# Antibody contacts on a cyclic nucleotide-binding domain

A lone tryptophan on a strand marked one side of the site on this target, a cyclic nucleotide-binding domain-containing protein from Alphaproteobacteria. The binder was an antibody Fv, numbered here sequentially along each chain. All structures and binding outcomes below were predicted by computer, and none was measured.

Target: MTLDDEIENLKRIPLFSAFEPAALQLLAFSLETRLLRANEVLFRCGEESDGGFVLILGSVGLLTNGEKNVSHVVRPWALIGEMALVAPSRRPVTARAVEPSTVLKITRSFFHQLLEQHPGTAAQVHEFFRKRLMNFARHAASGLAGA

Starting design: VH: EVQLQQSGPELVQPGASVKISCKTSGYFFLSLYIHWVKQSHGKSLEWIGGIAPRYGTTSYKQSFKDKATLTVDKSSSTAYMELNSLTSEDSAVYYCATPHLLYWGQGTLVTVSA VL: DILLTQSPAILSVSPGERVSFSCRASQSVDQDLHWFQQRINGSPRLLIEYTTLSVSGIPSRFSGSGSGTDFTLTINSVESEDIADYYCQQTYEEPSTFGSGTKLEIK

Backbone model:
Amino acid sequence: MTLDDEIENLKRIPLFSAFEPAALQLLAFSLETRLLRANEVLFRCGEESDGGFVLILGSVGLLTNGEKNVSHVVRPWALIGEMALVAPSRRPVTARAVEPSTVLKITRSFFHQLLEQHPGTAAQVHEFFRKRLMNFARHAASGLAGA
Amino acid sequence: EVQLQQSGPELVQPGASVKISCKTSGYFFLSLYIHWVKQSHGKSLEWIGGIAPRYGTTSYKQSFKDKATLTVDKSSSTAYMELNSLTSEDSAVYYCATPHLLYWGQGTLVTVSA
Amino acid sequence: DILLTQSPAILSVSPGERVSFSCRASQSVDQDLHWFQQRINGSPRLLIEYTTLSVSGIPSRFSGSGSGTDFTLTINSVESEDIADYYCQQTYEEPSTFGSGTKLEIK
């Protein structure tokens, strides 16, 4: 309910845990709320992305295109579609509310502007995504190395 | 890790009302969409409705719209369900559960004595 | 409302046996079918969500399968702690509904 409570919960999210206080406060104050009914689609596989979301209430299922099965259920204080914060891409999955849910929308343009204004935070974000890329490369290299 | 603690058993007369509490801990209350479920003796589970504590917004199964009222107290992290105009058909165990029925309260037995 | 029919009402098996629970929907619910366990005097416990997704902390002997109208919960090797009632639930269409349950007994 309070801004301070939202800031504390945003810090639970790894990407935001290292944000400078001013950047985190601006993020928390500026995010747009979107309410989802049960079974409402947040985005569909193949759609153009303009940012990511933070799930703050309820739960969201992630579905792969070509399969009707939910492959993962996201529960509150988690990012959905976070790679779209840093690069344009098509949605790799469909996201659908399991129950009445609320997300905070983070547009890529806002995220970029936030990082331009907060260089220390931008460094932390770059390091966060660099580590994720390195982990992906290790999994791919490990598979090749076994050959 | 979410824990849901419900109020104790109720023995009530027909026509009375009862208010069942569901106190949450171990998670941020305003993130928990809370469901209420009825289980009559020897019968299956029946969804009653749910409430989003953050906004106080509710959804009810049509058959319960005039029977149940869902509320929350944000300061105590507690959800409530009030059942009015009780009849013997309302005798059941009532559960709260969240999110998407992953964590359940222990249940509250309501017995409407004739 | 979508009717979920569970059969049989009672399953009686020996420890270590494989057992399967059936849930049939009156119309397609795609994969929006979930399974619960309820031990005597206990609260329901979510075992499997969305037909096949095992919930964290649920023993690997529990698995789910099916699609559309015909769904199965399987216990690979029954243990004495598995004595309970088992319910299916659909969330495809409001109102969400539950099946009538199957009681598992150990011989």

At the start, heavy Y27, F28 and S31 gathered around target P76 and that tryptophan, W77. Heavy H35 and H100 met target E99, while the light chain reached target N39, R96 and the stretch around V70. Each candidate was built on the running best and compared with it.

## CDR-H3 beside target R75

The first candidate carried heavy P99L, replacing a proline that only grazed target G58, R75 and E99. The substitution was predicted to stabilize the complex greatly, and it entered the running best. Leucine lay against target R75 and hydrogen-bonded to it through the backbone, while heavy H100 gained a bond to the backbone of target V98. Replacing proline frees a backbone NH and relaxes the loop, which probably helped alongside the added packing.

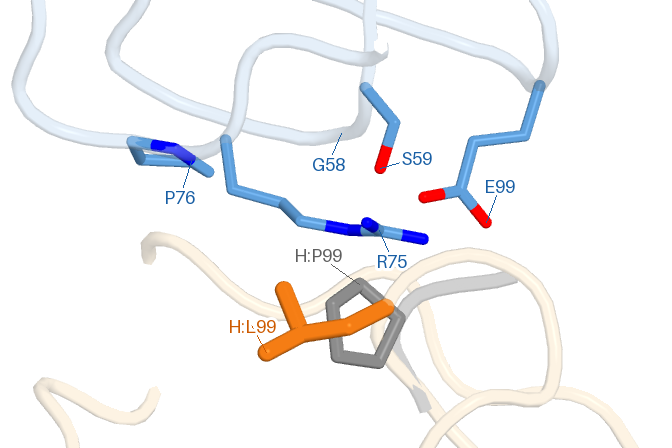
Heavy P99L near target G58, R75, P76 and E99, with the old side chain gray, the new one orange and target residues blue. Dashes in these pictures mark polar contacts in a single prediction; the discussion ignores those that don't recur across predictions.

## The rim of the site

Heavy T57E came with light Q31F. The threonine had no lasting target contact, and the glutamine rested on target K68. By the model, this candidate was more likely to bind, so both substitutions were kept. Light F31 covered target K68 and N69, whereas heavy E57 only brushed target L35. The ring's broader contact is the likelier cause, though neither change was tested alone.

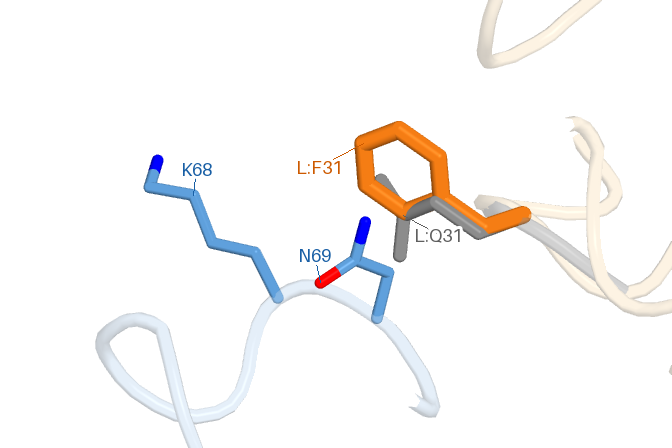
Light Q31F beside target K68 and N69.

Heavy R54K and L102F altered an arginine lying on target M1 and a leucine just within reach of target R75. Predicted stability stayed about level, and the running best stood. Both new residues made much the same contacts as the old. The salt bridge from light E49 to target R75 disappeared, suggesting that it was dispensable.

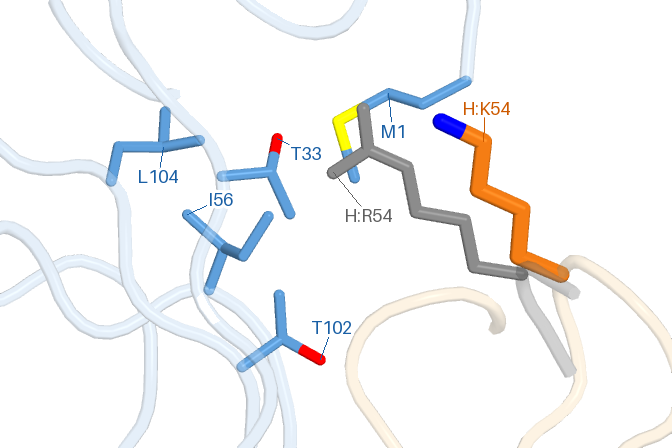
Heavy R54K near target M1, T33, I56 and T102.

Next came heavy L30Y and P53T, where the leucine touched target M1 and the proline skimmed target L57. The model found binding about as likely as before, and neither was retained. Tyrosine still sat on M1 and threonine stayed at the margin of L57, so the changes apparently added nothing useful.

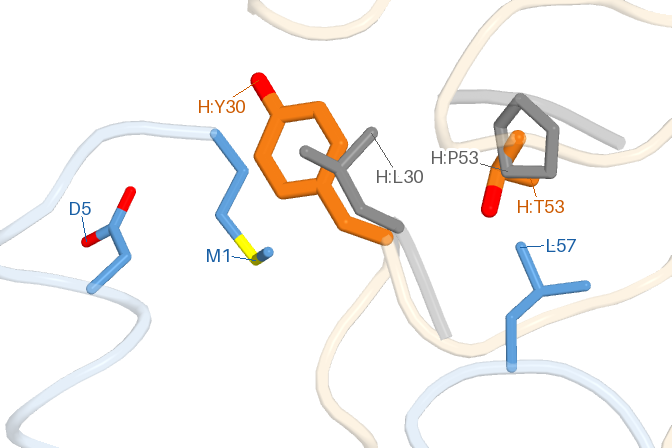
Heavy L30Y and P53T with target M1, D5 and L57.

## Around target W77 and V70

Heavy S31Y was paired with light Y50E. The serine had hydrogen-bonded to target W77 and the backbones of I56 and G58, and the tyrosine had covered target V70, V73 and V98. This candidate was far less likely to bind, by the model, and was dropped. No reliable bound arrangement emerged. A ring may have crowded the serine's niche, or a charge may have suited the valines poorly, or both.

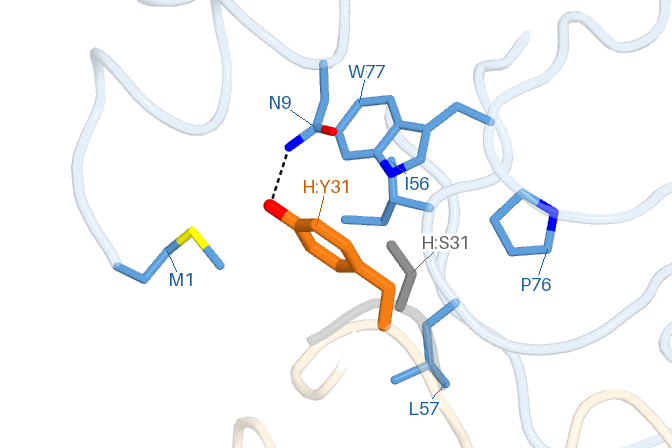
Heavy S31Y among target M1, N9, I56, P76 and W77.

Light F31Y and L53M changed the residues resting on target K68 and N69 and on target S71, respectively. They left predicted stability essentially unchanged and were not adopted. Each replacement kept its partners, as might be expected of conservative swaps.

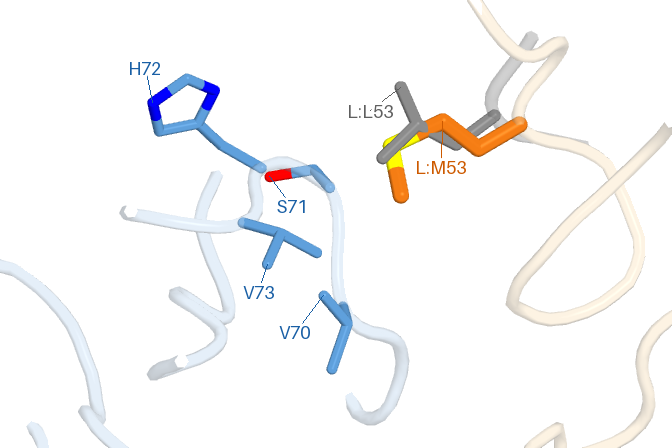
Light L53M beside target V70, S71, H72 and V73.

Another candidate combined heavy E57S, at the fringe of target L35, with light Y50H, over the three target valines. The modelled chance of binding hardly moved, so the running best remained. Serine made no steady contact, and histidine held V70 and V98 but lost V73. A smaller aromatic ring seemed sufficient here.

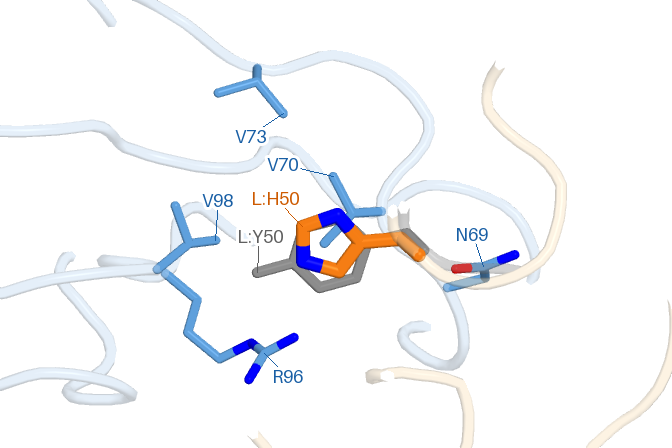
Light Y50H facing target V70, V73 and V98.

## The heavy loops around target E99

Heavy L30T and H100S replaced the leucine on target M1 and the histidine that packed against and hydrogen-bonded to target V98 and E99. The complex was predicted to be about equally stable, and both were set aside. Threonine made only glancing contacts. Serine kept the backbone bond to E99 and added a bond to target R75, while heavy R54 formed a salt bridge with target E6. These gains may have offset the lost packing.

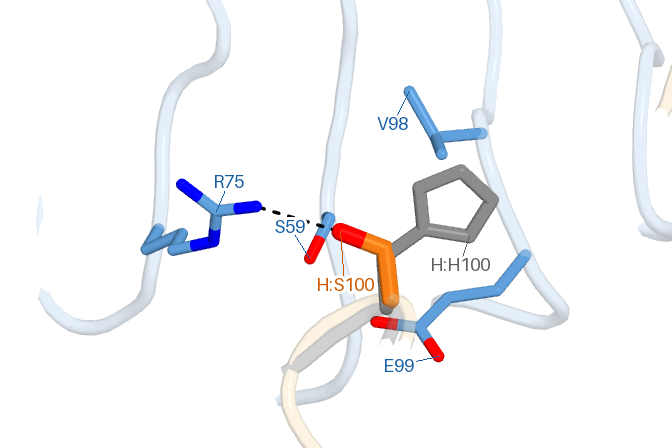
Heavy H100S near target R75, V98 and E99.

Heavy Y33D and L99M changed the tyrosine on target P100 and the leucine on target R75. The pair was predicted to destabilize the complex severely and was discarded. The model could not place the antibody with confidence. Aspartate would remove a ring from the proline and bring negative charge near target E99, but the methionine may also have contributed.

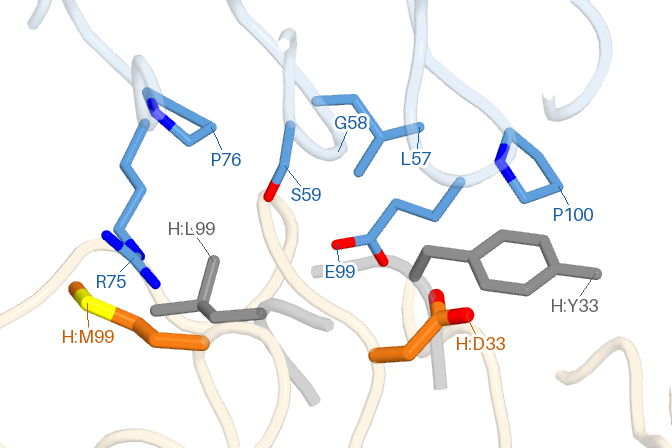
Heavy Y33D and L99M near target L57, R75, E99 and P100.

Heavy L101M altered a residue with no persistent target contact. It made no appreciable difference to predicted binding and was not kept. Methionine likewise stayed clear of the target, which probably explains the result.

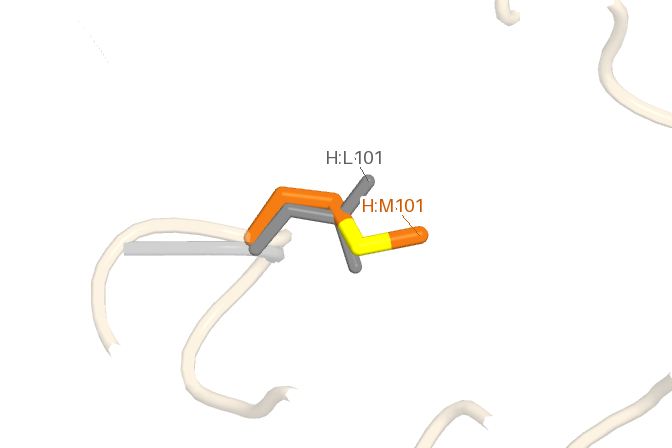
Heavy L101M, with no target residue close enough to be drawn.

Heavy Y33R and L99F revisited the residues on target P100 and R75. By the model, binding became much less likely, and the running best was unchanged. Again there was no trustworthy pose. Losing the tyrosine was common to this candidate and the Y33D one, but position 99 changed in both, so the cause remained unresolved.

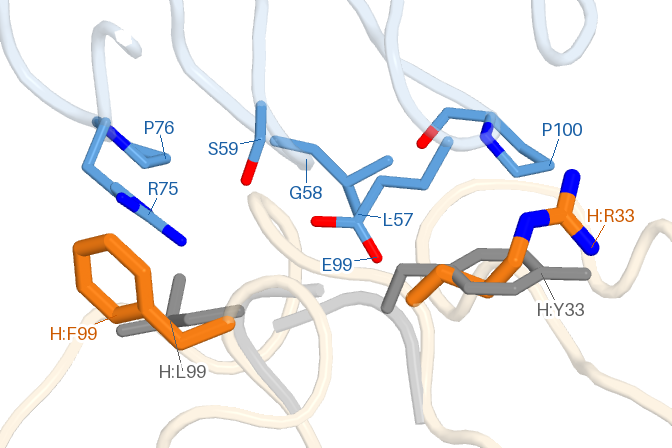
Heavy Y33R and L99F laid onto the earlier design's pose, near target L57, R75, E99 and P100.

Heavy P53S, at the edge of target L57, accompanied heavy L99E, at the leucine on target R75. Together they were predicted to destabilize the complex and were rejected. Serine remained marginal. The glutamate formed a salt bridge with R75 but also pressed against target G58, S59 and E99. Light E49 lost its own bridge to R75, and heavy H100 lost its bond to target V98. Crowding like charges together may have cost more than the new bridge returned.

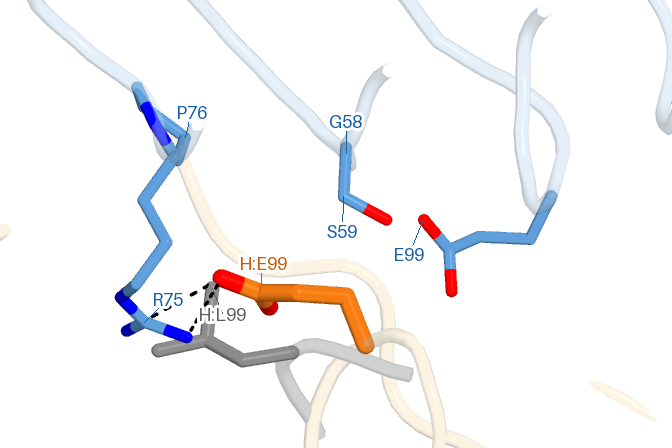
Heavy L99E among target G58, S59, R75 and E99.

## Contacts near target M1 and V98

Heavy R54L and H100N replaced the arginine on target M1 and the histidine on target V98 and E99. The model predicted a more stable complex, and this candidate became the running best. Leucine packed against target M1 and I56. Asparagine kept the histidine's packing and backbone bond to E99, though not its bond to V98. Heavy Y55 also reached target T33, and heavy L99 reached target P76. A nonpolar residue plausibly suited M1 and I56 better than arginine or lysine, but the two substitutions were not separated.

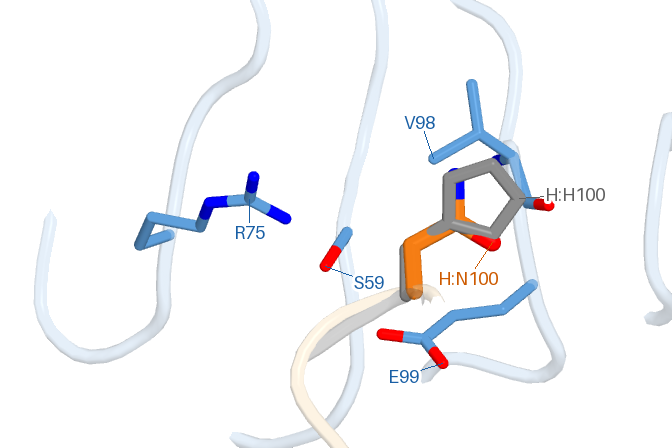
Heavy H100N near target S59, R75, V98 and E99.

Heavy F28W and S31Y changed the phenylalanine spanning target M1, D5, N9 and W77, and the serine bonded to target I56, G58 and W77. A large predicted destabilization ruled the pair out. Tryptophan touched only target P76 and W77. Tyrosine took over contacts with M1 and N9, hydrogen-bonding to N9 and keeping the G58 backbone bond, but lost the bonds to I56 and W77. The enlarged residues appeared to compete for space.

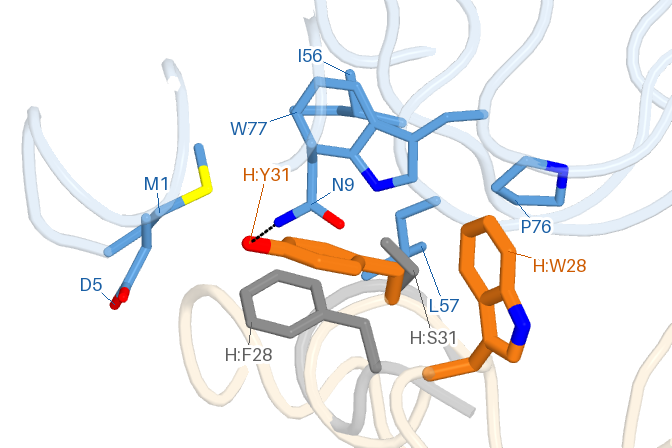
Heavy F28W and S31Y among target M1, D5, N9, I56, P76 and W77.

Heavy L102F, on the outskirts of target R75, was combined with light Y50N, whose tyrosine covered target V70 and V98 and made a backbone hydrogen bond to target N69. The candidate was far less likely to bind, by the model, and was not carried forward. It yielded no dependable pose. Since L102F had appeared earlier without evident harm, removing the ring from the valines is the stronger suspect.

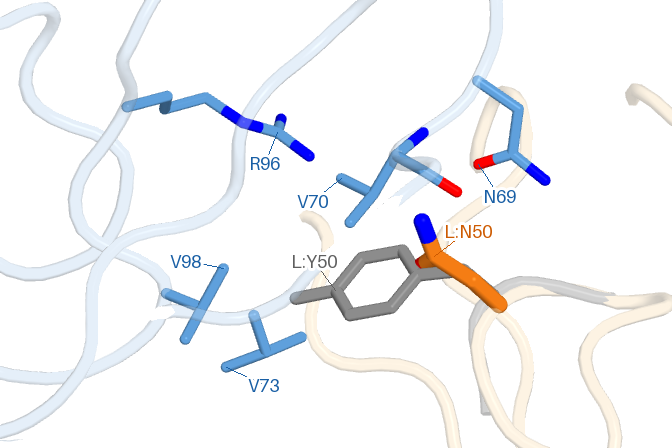
Light Y50N laid onto the earlier design's pose, near target N69, V70, V73 and V98.

## What the target wants

The overall best carried heavy R54L, T57E, P99L and H100N with light Q31F. It had a confidently modelled interface and was predicted to be far more likely to bind than the starting design.

Final design: VH: EVQLQQSGPELVQPGASVKISCKTSGYFFLSLYIHWVKQSHGKSLEWIGGIAPLYGETSYKQSFKDKATLTVDKSSSTAYMELNSLTSEDSAVYYCATLNLLYWGQGTLVTVSA VL: DILLTQSPAILSVSPGERVSFSCRASQSVDFDLHWFQQRINGSPRLLIEYTTLSVSGIPSRFSGSGSGTDFTLTINSVESEDIADYYCQQTYEEPSTFGSGTKLEIK

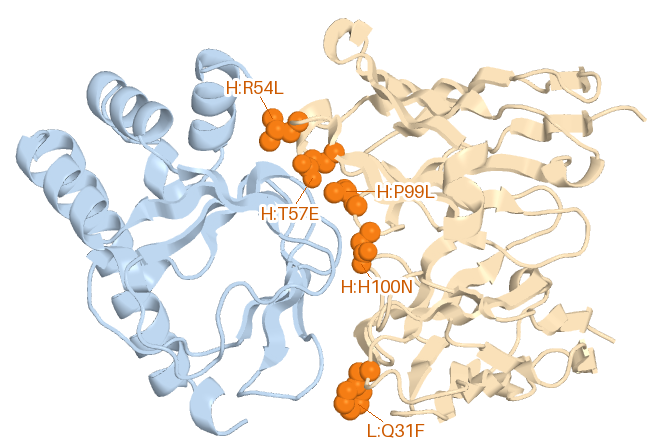
The final complex, with the target pale blue, the binder pale orange and side chains that differ from the start as orange spheres.

The predictions favor leucine at heavy 99 against target R75 and P76, the only gain traced to a single substitution. With less certainty, they favor a nonpolar heavy 54 on target M1 and I56, and an aromatic light 31 beside target N69. Heavy 100 accepted several polar residues, all preserving the backbone bond to target E99. Heavy H35 on target E99, light D32 on target R96, and the light T91 and Y92 backbones on target N39 also carried the interface but were never varied.

Paired substitutions suggest keeping phenylalanine at heavy 28 and a small hydrogen-bonding serine at heavy 31 near target W77, tyrosine at heavy 33 on target P100, and a ring at light 50 over target V70 and V98. The predictions argue against bulk at heavy 31, charge at heavy 33 or 99, and nonaromatic polar residues at light 50.